# Reading a nanobody interface with a Eubacteriales serine kinase

The starting design is a nanobody (VHH) modelled against a serine kinase from Eubacteriales, possibly a single domain of that protein.

Target sequence: MITKTISLNTIVDVKEFVNIVARYDFEVDLVSGRYHIDGKSIMGIFSLDLSKPIKMEIHSDDCDAFLKEIQRFIVE

Starting binder: QLQLVESGGGLVQAGGSLRLSCTASGSVVVQGWFRQGPGKEREFVAVINMRTGRTYYVDSVKGRFTISRDNAKNTLYLQMNSLKSEDTAVYYCAAVAPGDLGRDYWGKGTRVTVSS

Predicted starting complex, target first:
Amino acid sequence: MITKTISLNTIVDVKEFVNIVARYDFEVDLVSGRYHIDGKSIMGIFSLDLSKPIKMEIHSDDCDAFLKEIQRFIVE
Amino acid sequence: QLQLVESGGGLVQAGGSLRLSCTASGSVVVQGWFRQGPGKEREFVAVINMRTGRTYYVDSVKGRFTISRDNAKNTLYLQMNSLKSEDTAVYYCAAVAPGDLGRDYWGKGTRVTVSS
Repeated sequence: MITKTISLNTIVDVKEFVNIVARYDFEVDLVSGRYHIDGKSIMGIFSLDLSKPIKMEIHSDDCDAFLKEIQRFIVE
Repeated sequence: QLQLVESGGGLVQAGGSLRLSCTASGSVVVQGWFRQGPGKEREFVAVINMRTGRTYYVDSVKGRFTISRDNAKNTLYLQMNSLKSEDTAVYYCAAVAPGDLGRDYWGKGTRVTVSS
């Protein structure tokens, strides 16, 4: 499991992020405070506080292609 | 299990107005509208986060569409003004329930046709 911190500032960011995540078979979870949601759920993402960074948990050790595609959302 | 029932779709001339309704069978945290035009992918239209009160709109509908809610009726509205032919689509209501933030619930859709 690989963990990254991301920021989704706009509706365009959310749409693009979900579209990218949806193309991969492994699970991607988003965690903010005590909320834990599926990264493929666009409505779940809108339930988070998007003004703050979001913890992303990637359930694969082989995700370099995915990380490259979402690189601009990573905030570290 | 949350159910969403849309209504208010129909045929309207370009420049006209229409109001869609979506009644939820239980509590929602997020509720919104998506649409799917002929031969197109389903597109985000508008959403309201009930916890923060924030609303979000796709740029193509900003200034023309307004999302609002009647909490007593557990009903979300989409007021659509200055309608254009590209607004022709099946409009789907979507929501997330408090006990299941990872699951999107969807209505069956209501058809909107904008004629010139």

All structures and binding outcomes here are computed, and none comes from an assay. Residues are numbered sequentially along each chain, not by an antibody scheme.

The binder's Val30, Phe34, Val47, Ala94 and Val96 surround Met43 on a target helix. Nearby, target Phe46 meets the binder's Val30, Phe44, Val47 and Tyr56. Binder Leu101 lies against a target strand, while binder Arg54 and Asp104 make polar contacts with target loops.

Each round makes one replacement in the reference, the best design so far.

## Round 1: L101I

Binder Leu101 rests against target Tyr35 and Ile37. Is predicted binding worse or better with L101I?

Prediction: Neither; about unchanged. Ile101 touches the same residues, so moving the branch in this hydrophobic side chain seems to matter little. The starting design remains the reference.

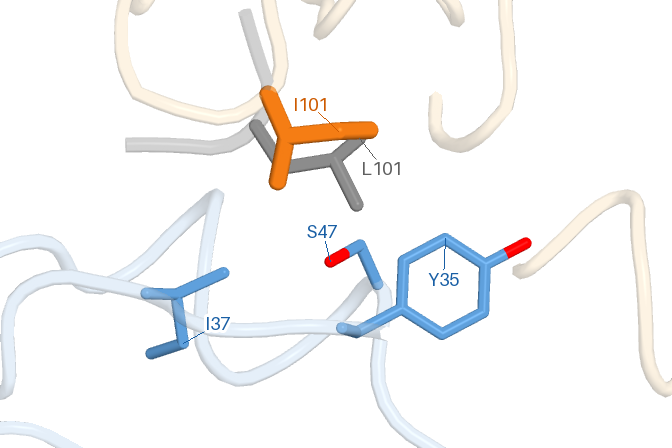
L101I near target Tyr35 and Ile37, with the old side chain gray, the new one orange and target residues blue. Dashes in these pictures mark polar contacts in a single prediction; the text follows the consensus of the predictions, so the two can differ.

## Round 2: L101R

The same leucine, beside target Tyr35 and Ile37, becomes a positively charged arginine. Is L101R an upgrade over the reference for modelled binding?

Prediction: Yes, it's an upgrade. Arg101 still touches target Ile37, forms salt bridges with Asp29 and Asp38, and makes a backbone hydrogen bond with Asp38. The backbone of binder Gly102 also bonds to target Ser41. The gain probably comes from pairing with acidic groups that leucine cannot use. L101R is carried forward.

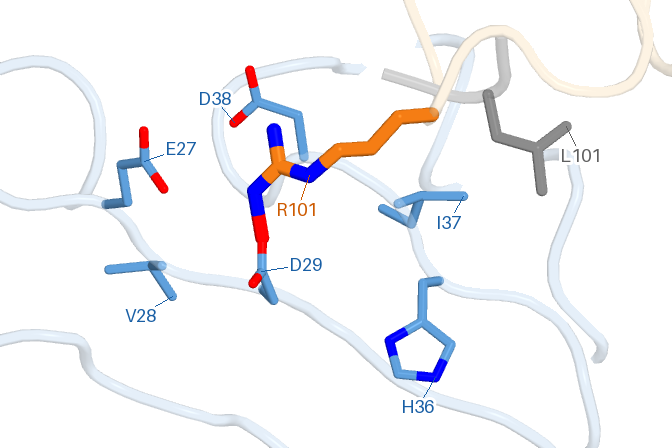
L101R near target Asp29, Ile37 and Asp38, with the old binder overlaid on the new pose.

## Round 3: R101G

Binder Arg101 pairs with target Asp29 and Asp38, and glycine removes its side chain. Does R101G cost us anything in predicted binding?

Prediction: Yes, some binding is lost. Gly101 only grazes target His36, Ile37 and Asp38. The missing salt bridges are the likely cause, perhaps along with a floppier loop. Arg101 stays.

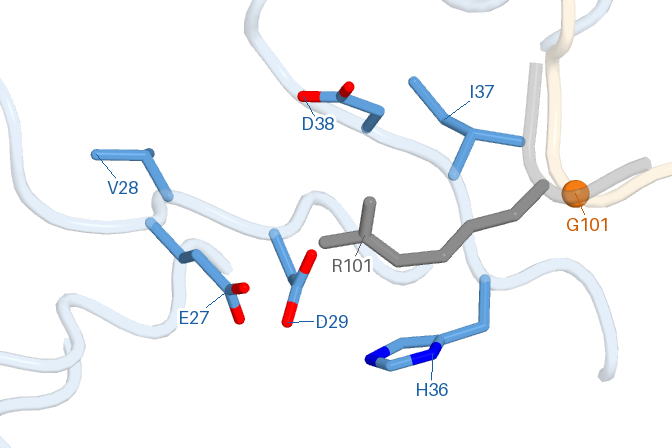
R101G beside target Asp29, His36, Ile37 and Asp38.

## Round 4: D100Y

Binder Asp100 has no lasting contact with the target. Is the D100Y variant expected to be a stronger or weaker binder than the reference?

Prediction: Stronger. Tyr100 lies against target His36. Binder Arg101 and Gly102 lose their backbone bonds to target Asp38 and Ser41, and binder Asp104 leaves target Met43. The new ring contact may outweigh these losses, and removing a negative charge near an acidic patch may also help. D100Y joins L101R in the reference.

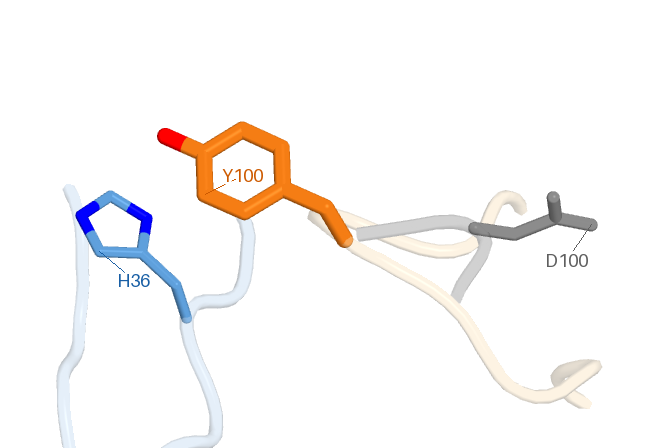
D100Y and target His36, with the old binder overlaid on the new pose.

## Round 5: R51Y

Binder Arg51 leans on target Tyr35. Is computed binding worse or better with R51Y?

Prediction: Worse. Tyr51 finds no stable partner, although binder Arg101 gains contact with target His36. A flexible arginine can probably reach that tyrosine where a stiff ring cannot. The reference keeps Arg51.

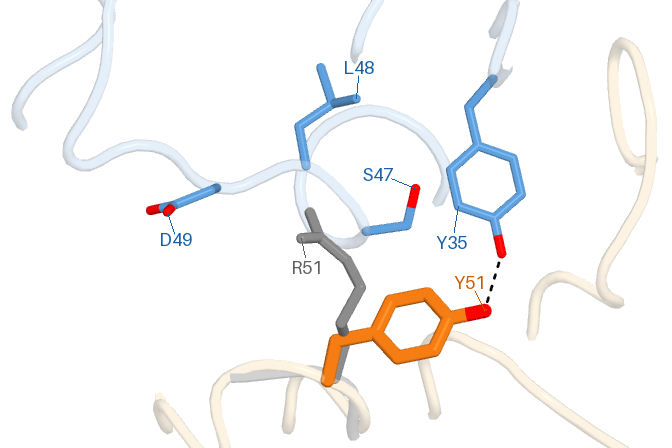
R51Y with target Tyr35, Ser47, Leu48 and Asp49.

## Round 6: R101A

Binder Arg101 bridges target Asp29 and Asp38, touches Ile37 and now shares a backbone hydrogen bond with His36. Is R101A an upgrade for predicted binding?

Prediction: No, it's a downgrade. Ala101 retains only target Ile37. Binder Tyr100 also loses target His36, while binder Asp104 regains target Met43. Beyond supplying charge, the arginine may help position its neighbour, and it is retained.

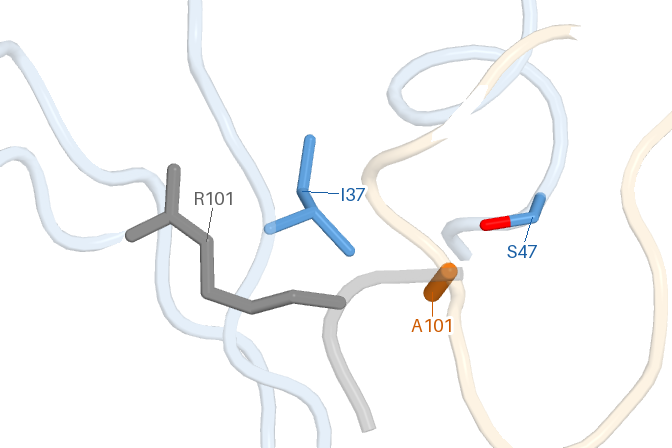
R101A near target Ile37 and Ser47, with the old binder overlaid on the new pose.

## Round 7: V30F

Binder Val30 sits against target Met43, Phe46 and Ser47. Does V30F cost us anything in modelled binding?

Prediction: Yes, a great deal is lost. The variant cannot be placed reliably on the target, so its contacts offer no explanation. Plausibly, the ring is too large for the space valine fills. Val30 stays.

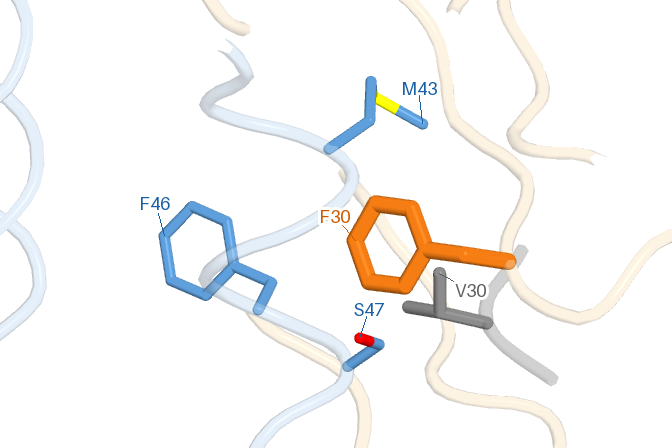
V30F with target Met43, Phe46 and Ser47.

## Round 8: A94W

Binder Ala94 touches target Met43. Is the A94W variant predicted to bind more strongly or more weakly than the reference?

Prediction: Far more weakly. Trp94 contacts target Met43, as binder Asp104 and Trp106 now do, but binder Val30 and Val47 lose it. The salt bridge from binder Arg54 to target Asp49 also breaks. The bulky ring probably displaces the methionine from its pocket. Ala94 is kept.

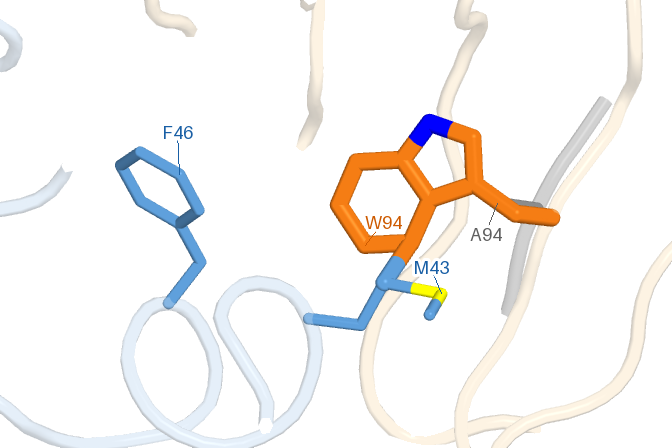
A94W beside target Met43 and Phe46.

## Round 9: V96I

Binder Val96 also borders target Met43, and isoleucine adds one carbon. Is predicted binding worse or better with V96I?

Prediction: Worse. Ile96 reaches target Gly44 as well as Met43, but binder Thr52 loses a contact with target Asp49. Even this small addition may shift how the binder sits. Val96 remains.

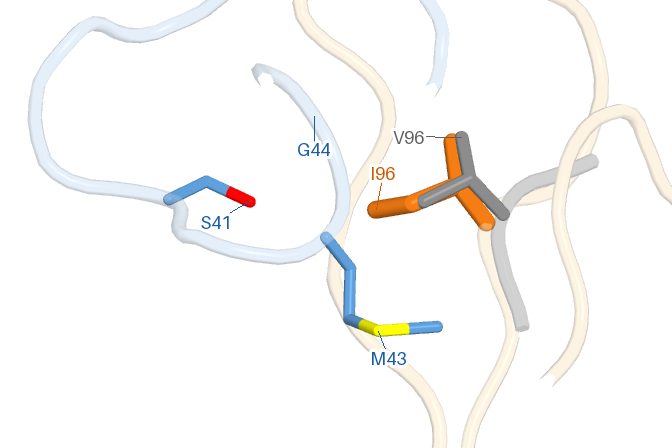
V96I near target Ser41, Met43 and Gly44.

## Round 10: R101Y

Binder Arg101 engages target Asp29, His36, Ile37 and Asp38. Is R101Y an upgrade over the reference for computed binding?

Prediction: No, it's a downgrade. Tyr101 touches only target His36, and binder Thr52 parts from target Asp49. A large neutral ring apparently cannot substitute for the salt bridges. The reference is unchanged.

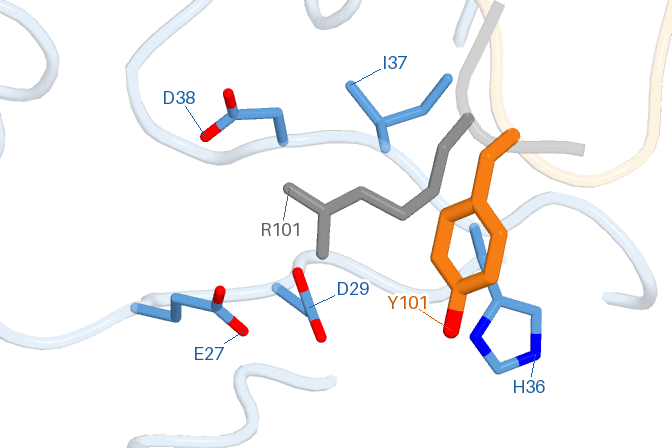
R101Y with target Asp29, His36, Ile37 and Asp38.

## Round 11: D104Y

Binder Asp104 forms a hydrogen bond with target Ser41. Does D104Y cost us anything in expected binding?

Prediction: Yes, the loss is large. Tyr104 presses against that serine without the hydrogen bond. Binder Tyr56 gains target Leu50, while binder Arg54 loses its salt bridge to target Asp49. These distant changes suggest that the ring shifts the binder as well as removing a polar contact. The replacement is dropped.

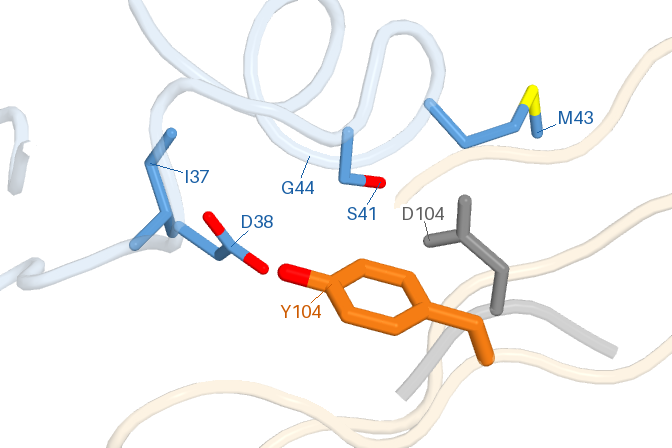
D104Y near target Asp38, Ser41 and Met43.

## Round 12: R54I

Binder Arg54 makes a salt bridge with target Asp49 and a hydrogen bond with Ser51. Is the R54I variant modelled as a stronger or weaker binder than the reference?

Prediction: Neither, about on par with it. Ile54 makes no consistent contact, and binder Thr52 loses target Asp49. The arginine's bonds may be worth little because water competes for the same groups. With no gain, the reference stands.

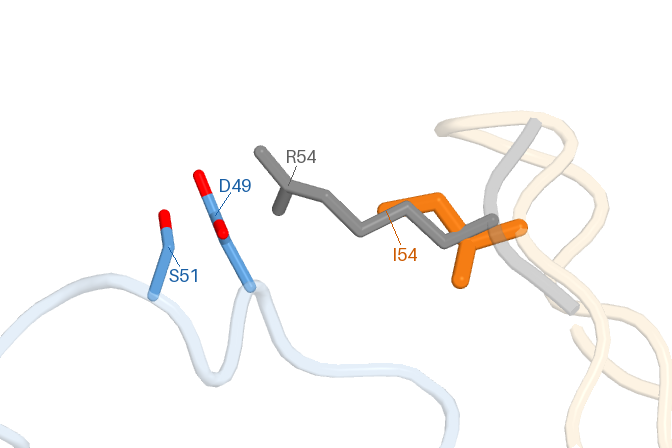
R54I beside target Asp49 and Ser51.

## Round 13: R54Y

Binder Arg54, the partner of target Asp49 and Ser51, now becomes aromatic. Is predicted binding worse or better with R54Y?

Prediction: Neither; essentially unchanged. Tyr54 merely brushes those residues. The salt bridge again looks dispensable, so its loss probably does not explain the outcomes of A94W and D104Y. Arg54 stays.

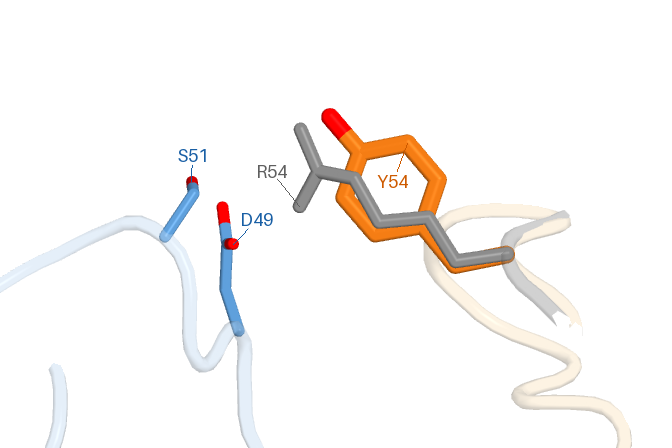
R54Y beside target Asp49 and Ser51.

## Round 14: G32V

Binder Gly32 has only a glancing contact with target Met43. Is G32V an upgrade for modelled binding?

Prediction: No, it's a steep downgrade. Val32 meets target Met43, as do binder Asp104 and Trp106. However, binder Val30 and Val47 lose that methionine, and binder Phe34 loses target Ile42. The resemblance to A94W suggests that the space above glycine is part of the pocket. Gly32 is kept.

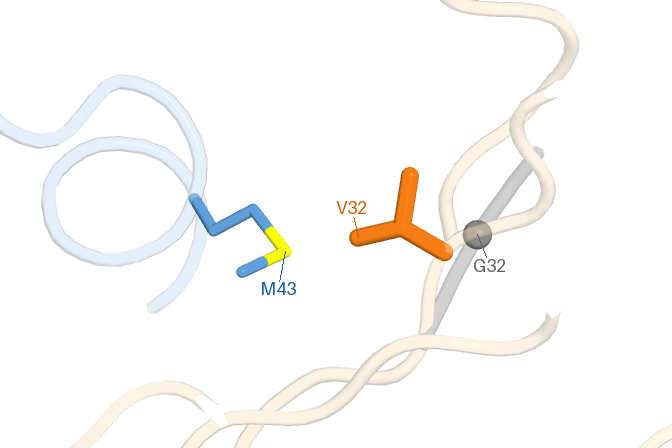
G32V and target Met43.

## Round 15: R101L

Binder Arg101, paired with target Asp29 and Asp38, returns to leucine, this time with Tyr100 next door. Does R101L cost us anything in predicted binding?

Prediction: Yes, binding weakens. Leu101 contacts only target Ile37. Arginine thus outranks leucine with either Asp100 or Tyr100 in the binder, which supports charge pairing as the reason. Arg101 remains.

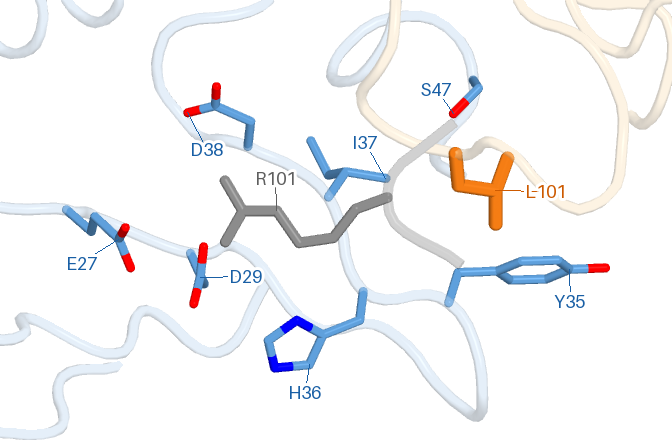
R101L with target Asp29, Tyr35, Ile37 and Asp38.

## Round 16: D104T

Binder Asp104, hydrogen-bonded to target Ser41, becomes a neutral threonine. Is the D104T variant expected to be a stronger or weaker binder than the reference?

Prediction: Stronger. Thr104 keeps the hydrogen bond and adds contact with target Met43. Its hydroxyl and methyl groups seem to suit this boundary between polar and hydrophobic surface, without tyrosine's bulk. D104T is carried forward.

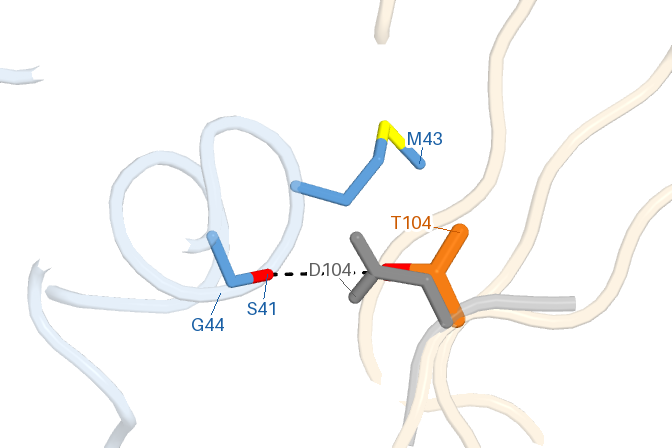
D104T near target Ser41, Met43 and Gly44.

## Round 17: G32F

Binder Gly32, just within reach of target Met43, becomes phenylalanine. Is computed binding worse or better with G32F?

Prediction: Far worse. Phe32 contacts target Met43 and Phe46, and binder Trp106 also reaches the methionine. Yet binder Val30, Phe34 and Phe44 lose target Met43, Ile42 and Phe46, respectively. Like valine, the ring seems to occupy room the target helix needs. Gly32 stays.

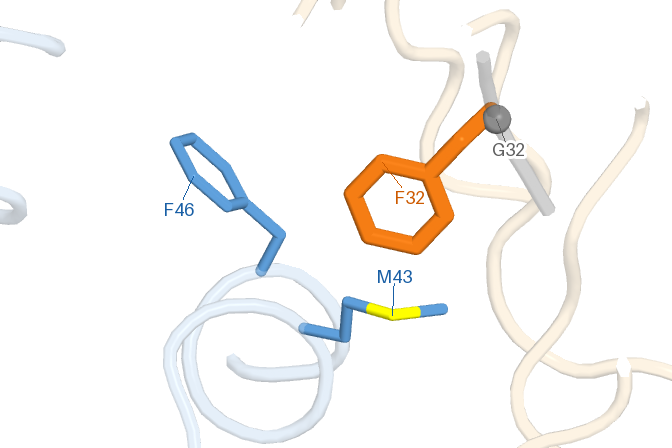
G32F beside target Met43 and Phe46.

## The design with D100Y, L101R and D104T

The best design carries these three replacements. Its predicted binding is far better than that of the start, and its modelled interface is moderately confident.

Final binder: QLQLVESGGGLVQAGGSLRLSCTASGSVVVQGWFRQGPGKEREFVAVINMRTGRTYYVDSVKGRFTISRDNAKNTLYLQMNSLKSEDTAVYYCAAVAPGYRGRTYWGKGTRVTVSS

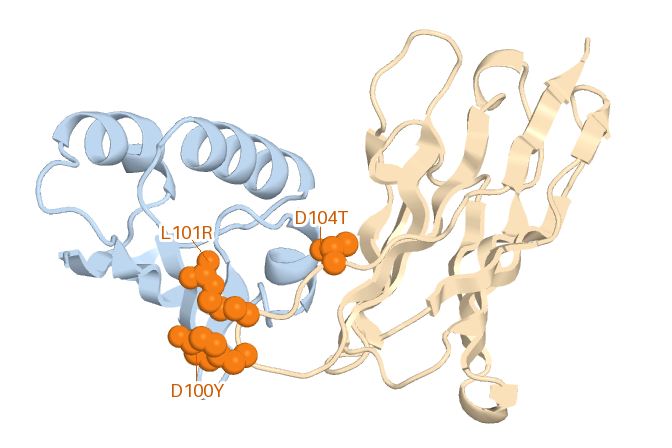
The whole final complex, with the target pale blue, the binder pale orange and the D100Y, L101R and D104T side chains as orange spheres.

## What this target wants from a binder

The predictions favor a close-fitting hydrophobic pocket for target Met43 and Phe46, lined by binder Val30, Phe34, Phe44, Val47, Tyr56, Ala94 and Val96, with Gly32 leaving room. They argue against added bulk here: the enlargements tried at binder positions 30, 32 and 94 fare far worse, and even one more carbon at 96 is a setback.

Along the target's strands, they favor arginine at binder position 101 to pair with target Asp29 and Asp38, ahead of every neutral residue tried. They also prefer tyrosine at binder position 100 against target His36, and arginine over tyrosine at 51 against target Tyr35.

Binder position 104 does best with threonine, a compact hydrogen-bonding partner for target Ser41, and poorly with tyrosine's large ring. Binder position 54 tolerates both isoleucine and tyrosine, so a salt bridge in a model does not always add to predicted binding.